# A nanobody against a Snodgrassella winged helix-turn-helix protein

The target was a winged helix-turn-helix domain-containing protein from Snodgrassella, possibly a single domain of it.

Target sequence: MTTKAAQTIQILEYMRAGNSITPIEALQLFGCMRLGARIYDLKQDGHVINTLMVKDEKSGVRYARYSLASLD

Starting nanobody: EVQLVESGGGLVQAGGSLGLSCSASGLTSSLLITGWYRQAPGKQREFVARIFSNGYLEYADTVKGRFTISRDNAKNTVYLQMNSLKPEDTAVYYCSSYSRGGSTYWGQGTLVTVSS

The site spanned a helical surface bearing Tyr14, Ile24, Glu25, Gln28, Leu29 and Phe30, loop residues including Ser20 and Thr22, and strand residues including Arg65. Numbering is sequential along each chain and follows no antibody scheme.

All structures and outcomes here are computed predictions, and real binding may differ. Each mutant was compared with the parent sequence, the best design up to that point.

## Phe52→Tyr and Ser96→Arg

Together, these swaps were predicted to weaken binding greatly. In the binder's CDR2, Phe52 had rested against the target's Ile24, Glu25 and Gln28, while Ser96 in CDR3 had only grazed target Asn19. The mutant could not be placed reliably, and the effects of the added hydroxyl and the bulky cation could not be separated.

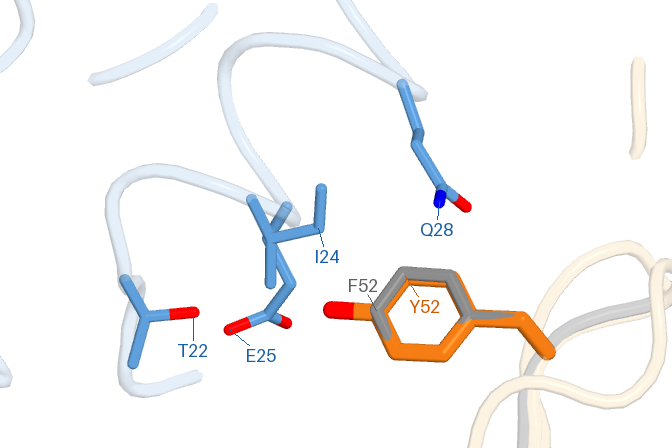
Phe52→Tyr is overlaid on the parent's pose near target Ile24, Glu25 and Gln28, with the old side chain gray, the new one orange and target residues blue. Only one of the repeated predictions is pictured each time, with dashes for its possible hydrogen bonds; the text goes by what most predictions agree on, which may be fewer bonds.

## Tyr98→Trp

This CDR3 swap was predicted to weaken binding. Tyr98 had nestled against the target's Tyr14, Leu29 and Phe30, a hydrophobic patch well suited to an aromatic ring. The mutant's pose was uncertain, but the larger indole may have fitted the patch poorly.

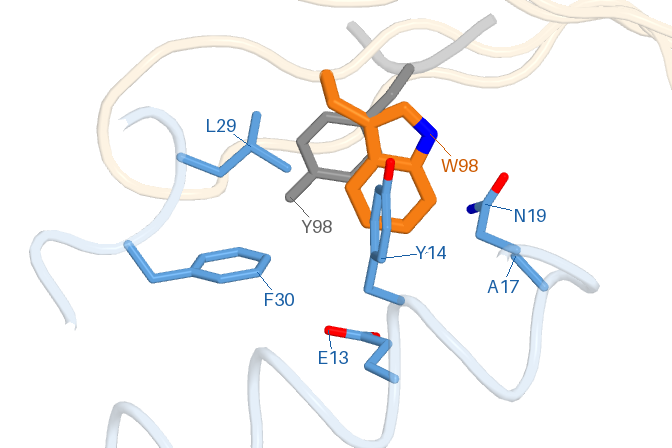
Tyr98→Trp is shown with target Tyr14, Leu29 and Phe30.

## Glu58→Tyr

Predicted binding weakened sharply with this CDR2 swap. Glu58 had packed against and hydrogen-bonded to target Thr22, and the mutant had no dependable pose. The carboxylate's polar pairing apparently outweighed the cost of lying near the target's similarly charged Glu25.

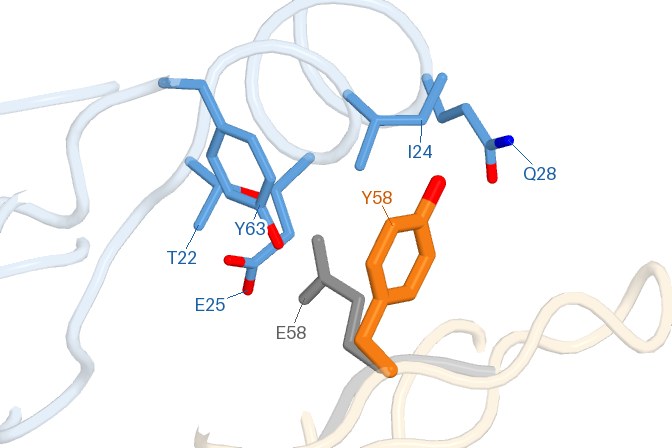
Glu58→Tyr is overlaid on the parent's pose beside target Thr22, Ile24 and Glu25.

## Phe52→Ile

This swap left predicted binding essentially unchanged. Ile52 only brushed target Glu25 and Gln28, where the ring had packed against both and against Ile24, but binder Glu58 gained packing on Glu25. An aromatic ring seemed dispensable here. The parent sequence was retained.

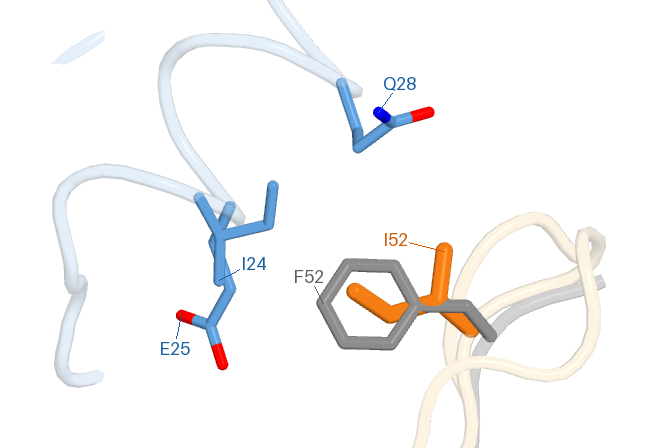
Phe52→Ile is shown with target Ile24, Glu25 and Gln28.

## Glu58→Tyr and Ser96→Asn

The pair was predicted to weaken binding severely, and no trustworthy pose emerged. The binder again gave up the carboxylate that bonded to target Thr22. Since Tyr58 alone had fared similarly, little could be learned about Asn96.

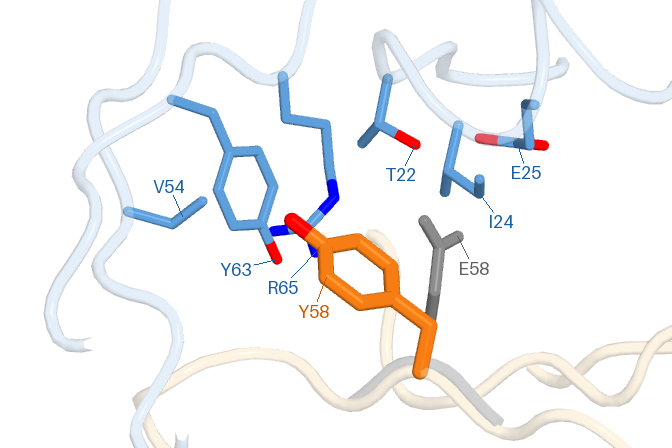
Glu58→Tyr is overlaid on the parent's pose near target Thr22, Glu25 and Arg65.

## Phe52→Ile and Tyr59→Phe

These CDR2 swaps were predicted to strengthen binding, and the mutant became the parent sequence. Ile52 now packed against target Ile24 and Gln28. Binder residue 59 stayed peripheral, skimming target Glu57 instead of Arg65. Binder Arg50 traded a hydrogen bond to target Ser20 for one to Asn19, and Glu58 gained packing on Glu25.

Because Ile52 alone had been neutral, the gain presumably came from Phe59 or from the combination. The faint contact of Phe59 did not explain it.

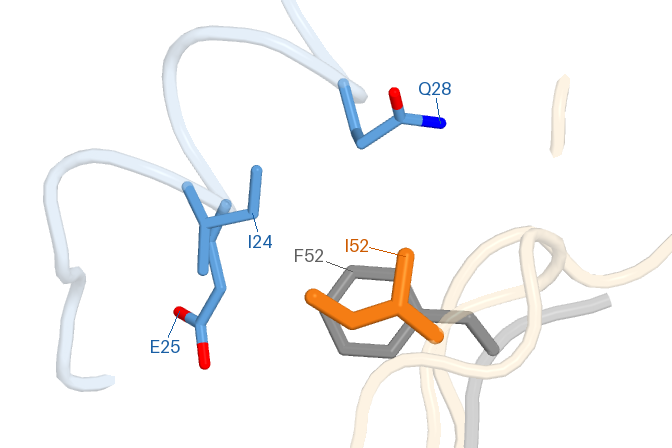
Phe52→Ile is shown in the double mutant with target Ile24, Glu25 and Gln28.

## Ser53→Thr and Glu58→Arg

A large weakening of binding was predicted for this CDR2 pair, which yielded no reliable pose. Ser53 had made no lasting contact with the target, whereas Glu58 in this parent formed a salt bridge with target Arg65. Reversing the charge probably turned attraction into repulsion, although Thr53 may also have contributed.

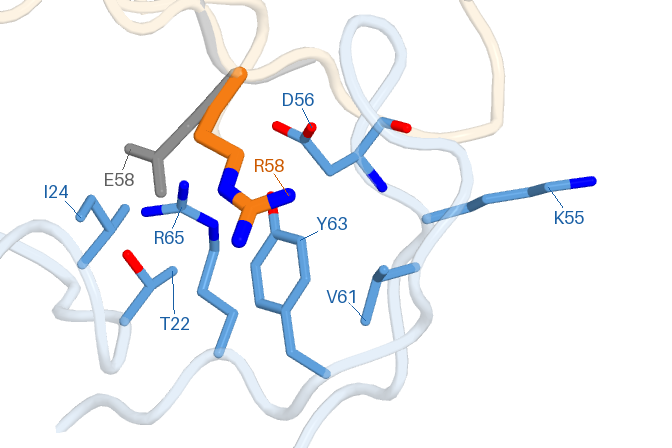
Glu58→Arg is overlaid on the parent's pose near target Thr22, Tyr63 and Arg65.

## Arg50→Leu and Ile52→Val

This CDR2 mutant was predicted to weaken binding, and its placement was uncertain. Arg50 had formed a salt bridge with target Glu25 and hydrogen bonds to Tyr14, Asn19 and the Ser20 backbone. Leucine's side chain could supply none of these, and valine offered less surface to target Ile24 and Gln28. Either loss could have mattered.

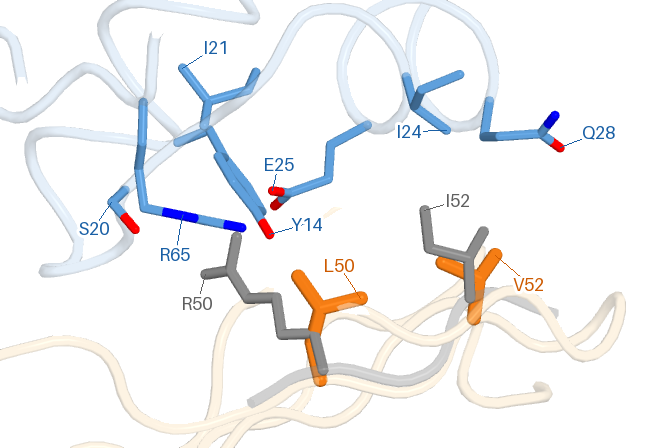
Arg50→Leu and Ile52→Val are shown with target Tyr14, Ser20, Ile24, Glu25 and Gln28.

## Tyr56→Phe

The prediction showed no appreciable change in binding. Both rings packed against target Ile24, suggesting that the hydroxyl of this CDR2 residue added little in this parent. Tyr56 was kept.

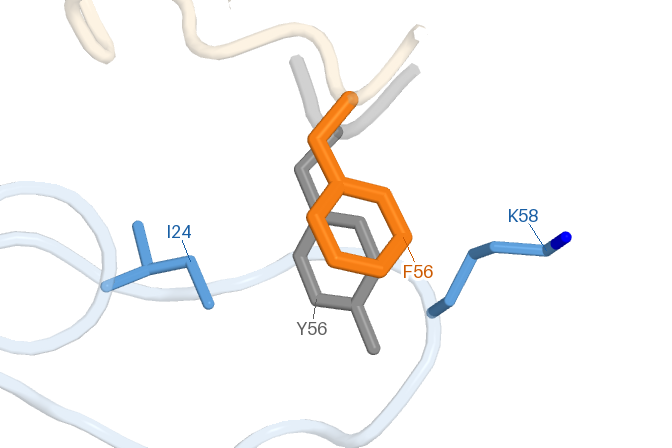
Tyr56→Phe is shown with target Ile24 and Lys58.

## Ile33→Leu

This CDR1 swap was predicted to strengthen binding and was carried forward. Leucine touched the same target residues as isoleucine, Glu25 and Leu29, while binder Arg50 lost its hydrogen bond to Asn19. Moving the side-chain branch outward may have improved the fit, but the contacts gave no clear reason.

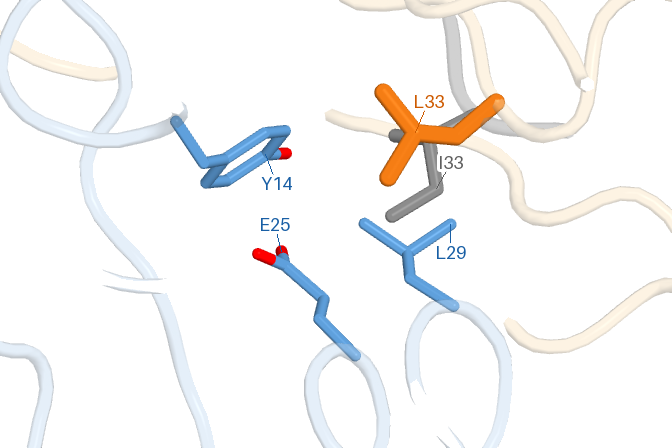
Ile33→Leu is shown with target Tyr14, Glu25 and Leu29.

## Arg50→Asn

Predicted binding strengthened markedly, and Asn50 entered the parent sequence. Arginine had bonded to target Tyr14 and the Ser20 backbone and formed a salt bridge with Glu25, but it had also lain close to the positive Arg65. Asparagine made just a hydrogen bond to Glu25. The compact, neutral amide plausibly kept a partner for that acid while relieving repulsion and crowding. A richly connected residue was thus not necessarily the most favorable one.

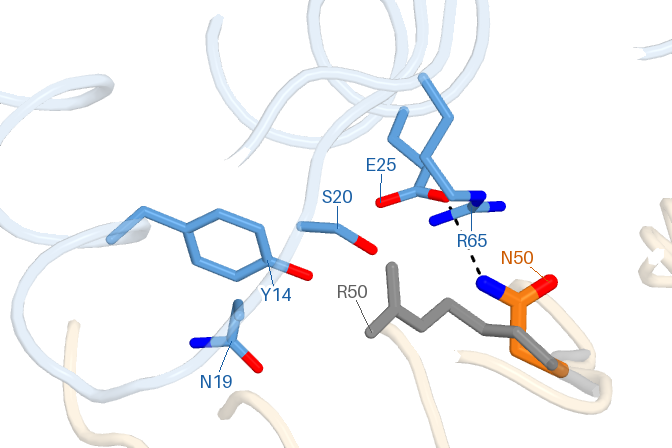
Arg50→Asn is shown with target Tyr14, Ser20, Glu25 and Arg65.

## Glu58→Met and Phe59→Tyr

These swaps were predicted to weaken binding substantially, leaving the pose unresolved. Methionine resembles glutamate in length but could not reproduce its hydrogen bond to target Thr22 or its salt bridge with Arg65. That loss was a likely cause, though restoring tyrosine at position 59, where Phe59 had only grazed target Val54, may have added to it.

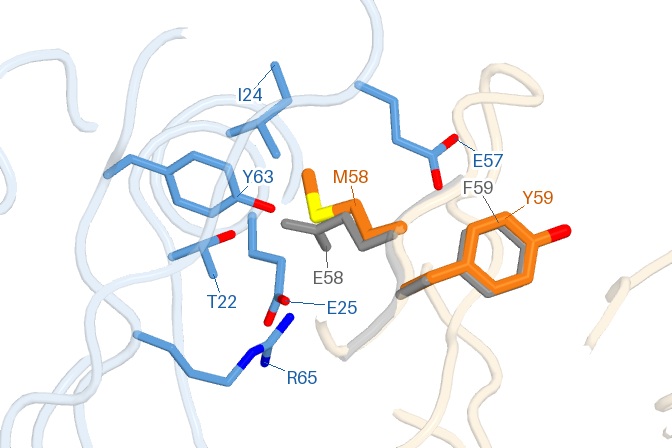
Glu58→Met and Phe59→Tyr are overlaid on the parent's pose near target Thr22, Glu57 and Arg65.

## Asn50→Ser and Glu58→Leu

Here too, binding was predicted to weaken greatly, with no credible pose. The shorter serine might not have reached target Glu25 as Asn50 had, and leucine lacked the polar group that engaged Thr22 and Arg65. The two effects could not be disentangled.

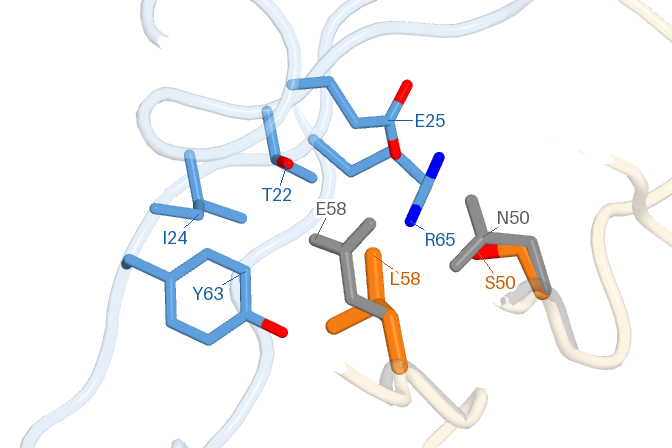
Asn50→Ser and Glu58→Leu are overlaid on the parent's pose near target Thr22, Glu25 and Arg65.

## Ile52→Leu

This swap made little difference to predicted binding, and Ile52 stayed. Leucine packed only against target Gln28, whereas isoleucine had also reached Ile24 and Glu25. The position appeared to tolerate several hydrophobic shapes.

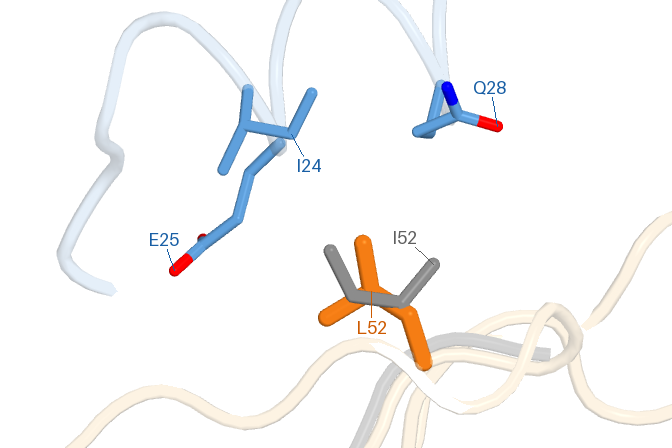
Ile52→Leu is shown with target Ile24, Glu25 and Gln28.

## Leu32→Phe

This CDR1 swap was predicted to weaken binding. Both side chains lay against target Leu29, so the contacts did not account for the decline. The rigid ring may have been a poorer match for that aliphatic partner.

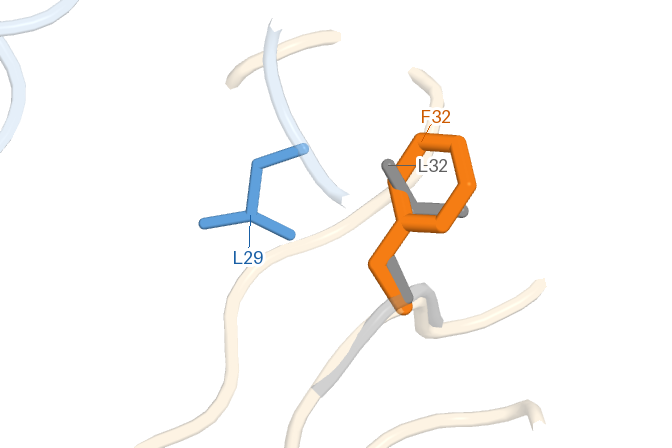
Leu32→Phe is shown with target Leu29.

## Leu32→Phe and Tyr98→Arg

In combination, these swaps were predicted to weaken binding considerably. Phe32 touched target Gln28 as well as Leu29. Arg98 packed against and hydrogen-bonded to target Tyr14 but lacked the tyrosine's contacts with Leu29 and Phe30. Binder Ile52 lost its packing on Glu25 and Gln28, and Asn54 its bond to Gln28, although framework Gln44 gained a bond to the target's Ala69 backbone.

The decline exceeded that of Phe32 alone, suggesting that a charged chain was a poor substitute for a ring on the hydrophobic patch.

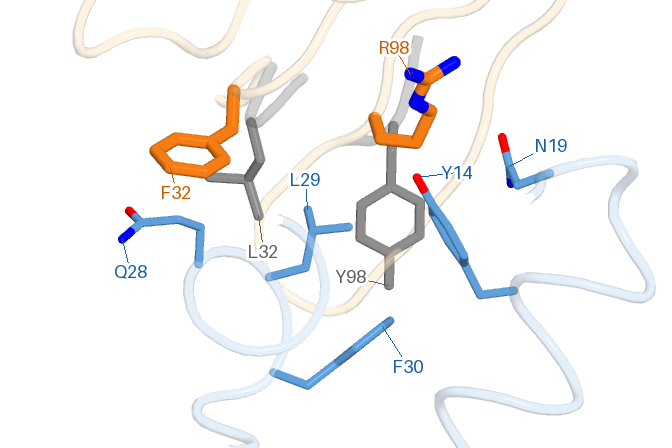
Leu32→Phe and Tyr98→Arg are shown with target Tyr14, Gln28, Leu29 and Phe30.

## Tyr56→Asp

A pronounced weakening of binding was predicted. In this parent, binder Tyr56 had packed against target Ile24 and hydrogen-bonded to the target's own Asp56. The new aspartate scarcely reached Ile24, and binder Lys64 lost its bond to the target's Lys55 backbone. Since phenylalanine had been tolerated earlier, losing the ring or bringing two acids together seemed likelier causes than losing the hydroxyl.

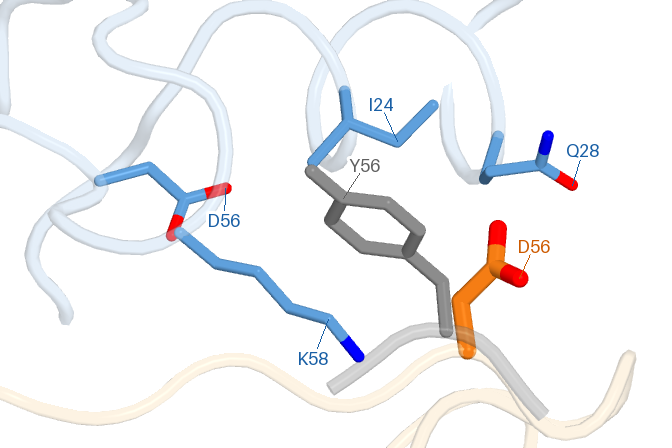
Binder Tyr56→Asp is shown with target Ile24, Gln28, Asp56 and Lys58.

## Ile52→Arg and Tyr98→Lys

This pair was predicted to weaken binding drastically, and the mutant could not be positioned with confidence. Flexible cations replaced the binder's packing against target Ile24, Glu25 and Gln28 and against Tyr14, Leu29 and Phe30. Both surfaces probably preferred less polar partners, though neither swap was tested alone.

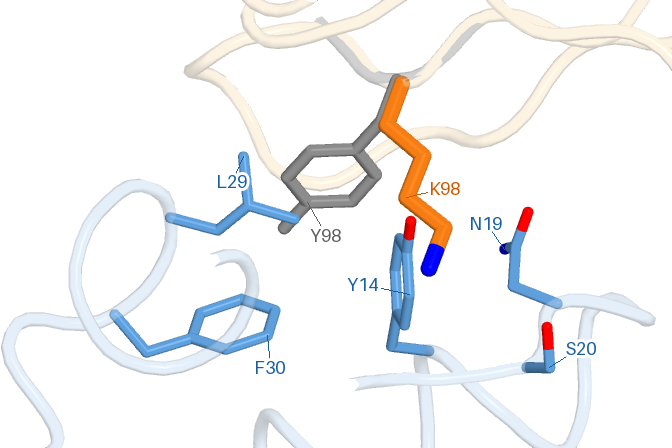
Tyr98→Lys is overlaid on the parent's pose near target Tyr14, Leu29 and Phe30.

## The resulting design

The best design carried Ile33→Leu, Arg50→Asn, Phe52→Ile and Tyr59→Phe. It was predicted to bind far more strongly than the starting nanobody, through a confidently modelled interface.

Final sequence: EVQLVESGGGLVQAGGSLGLSCSASGLTSSLLLTGWYRQAPGKQREFVANIISNGYLEFADTVKGRFTISRDNAKNTVYLQMNSLKPEDTAVYYCSSYSRGGSTYWGQGTLVTVSS

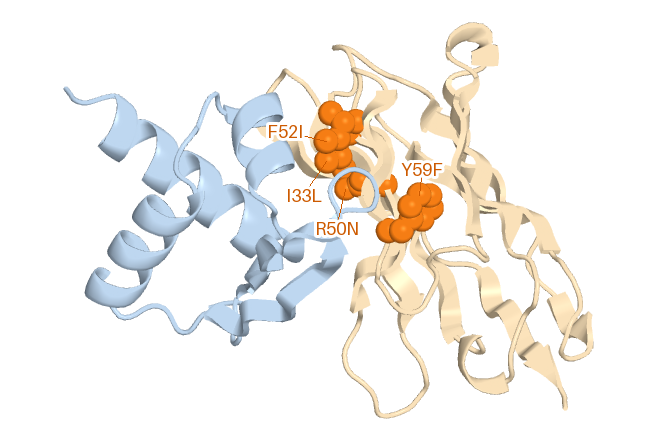
The final complex is shown with the target pale blue, the binder pale orange and the side chains that differ from the start as orange spheres.

## What the target wants from a binder

The predictions favored hydrophobic cover for the target's helices: tyrosine at binder position 98 against Tyr14, Leu29 and Phe30, leucines at 32 and 33 against Leu29, and an aromatic ring at 56 against Ile24. Position 52 accepted isoleucine, leucine or phenylalanine, and Phe59 was favored alongside Ile52.

The preferred polar contacts were a neutral Asn50 facing target Glu25 and an acidic Glu58 engaging Thr22 and Arg65. Binder Tyr37, Arg45, Thr104 and Trp106 also bonded to the target's Ala17–Ser20 stretch, and Asp61 and Lys64 to the Lys55 backbone, but their importance went untested.

The predictions argued against larger rings at 32 or 98, an acid at 56, and keeping the long cation at 50. Cations at 52 or 98 were also disfavored, though seen only in double mutants. The most consistent warning concerned Glu58, since every mutant that replaced it was predicted to bind far more weakly.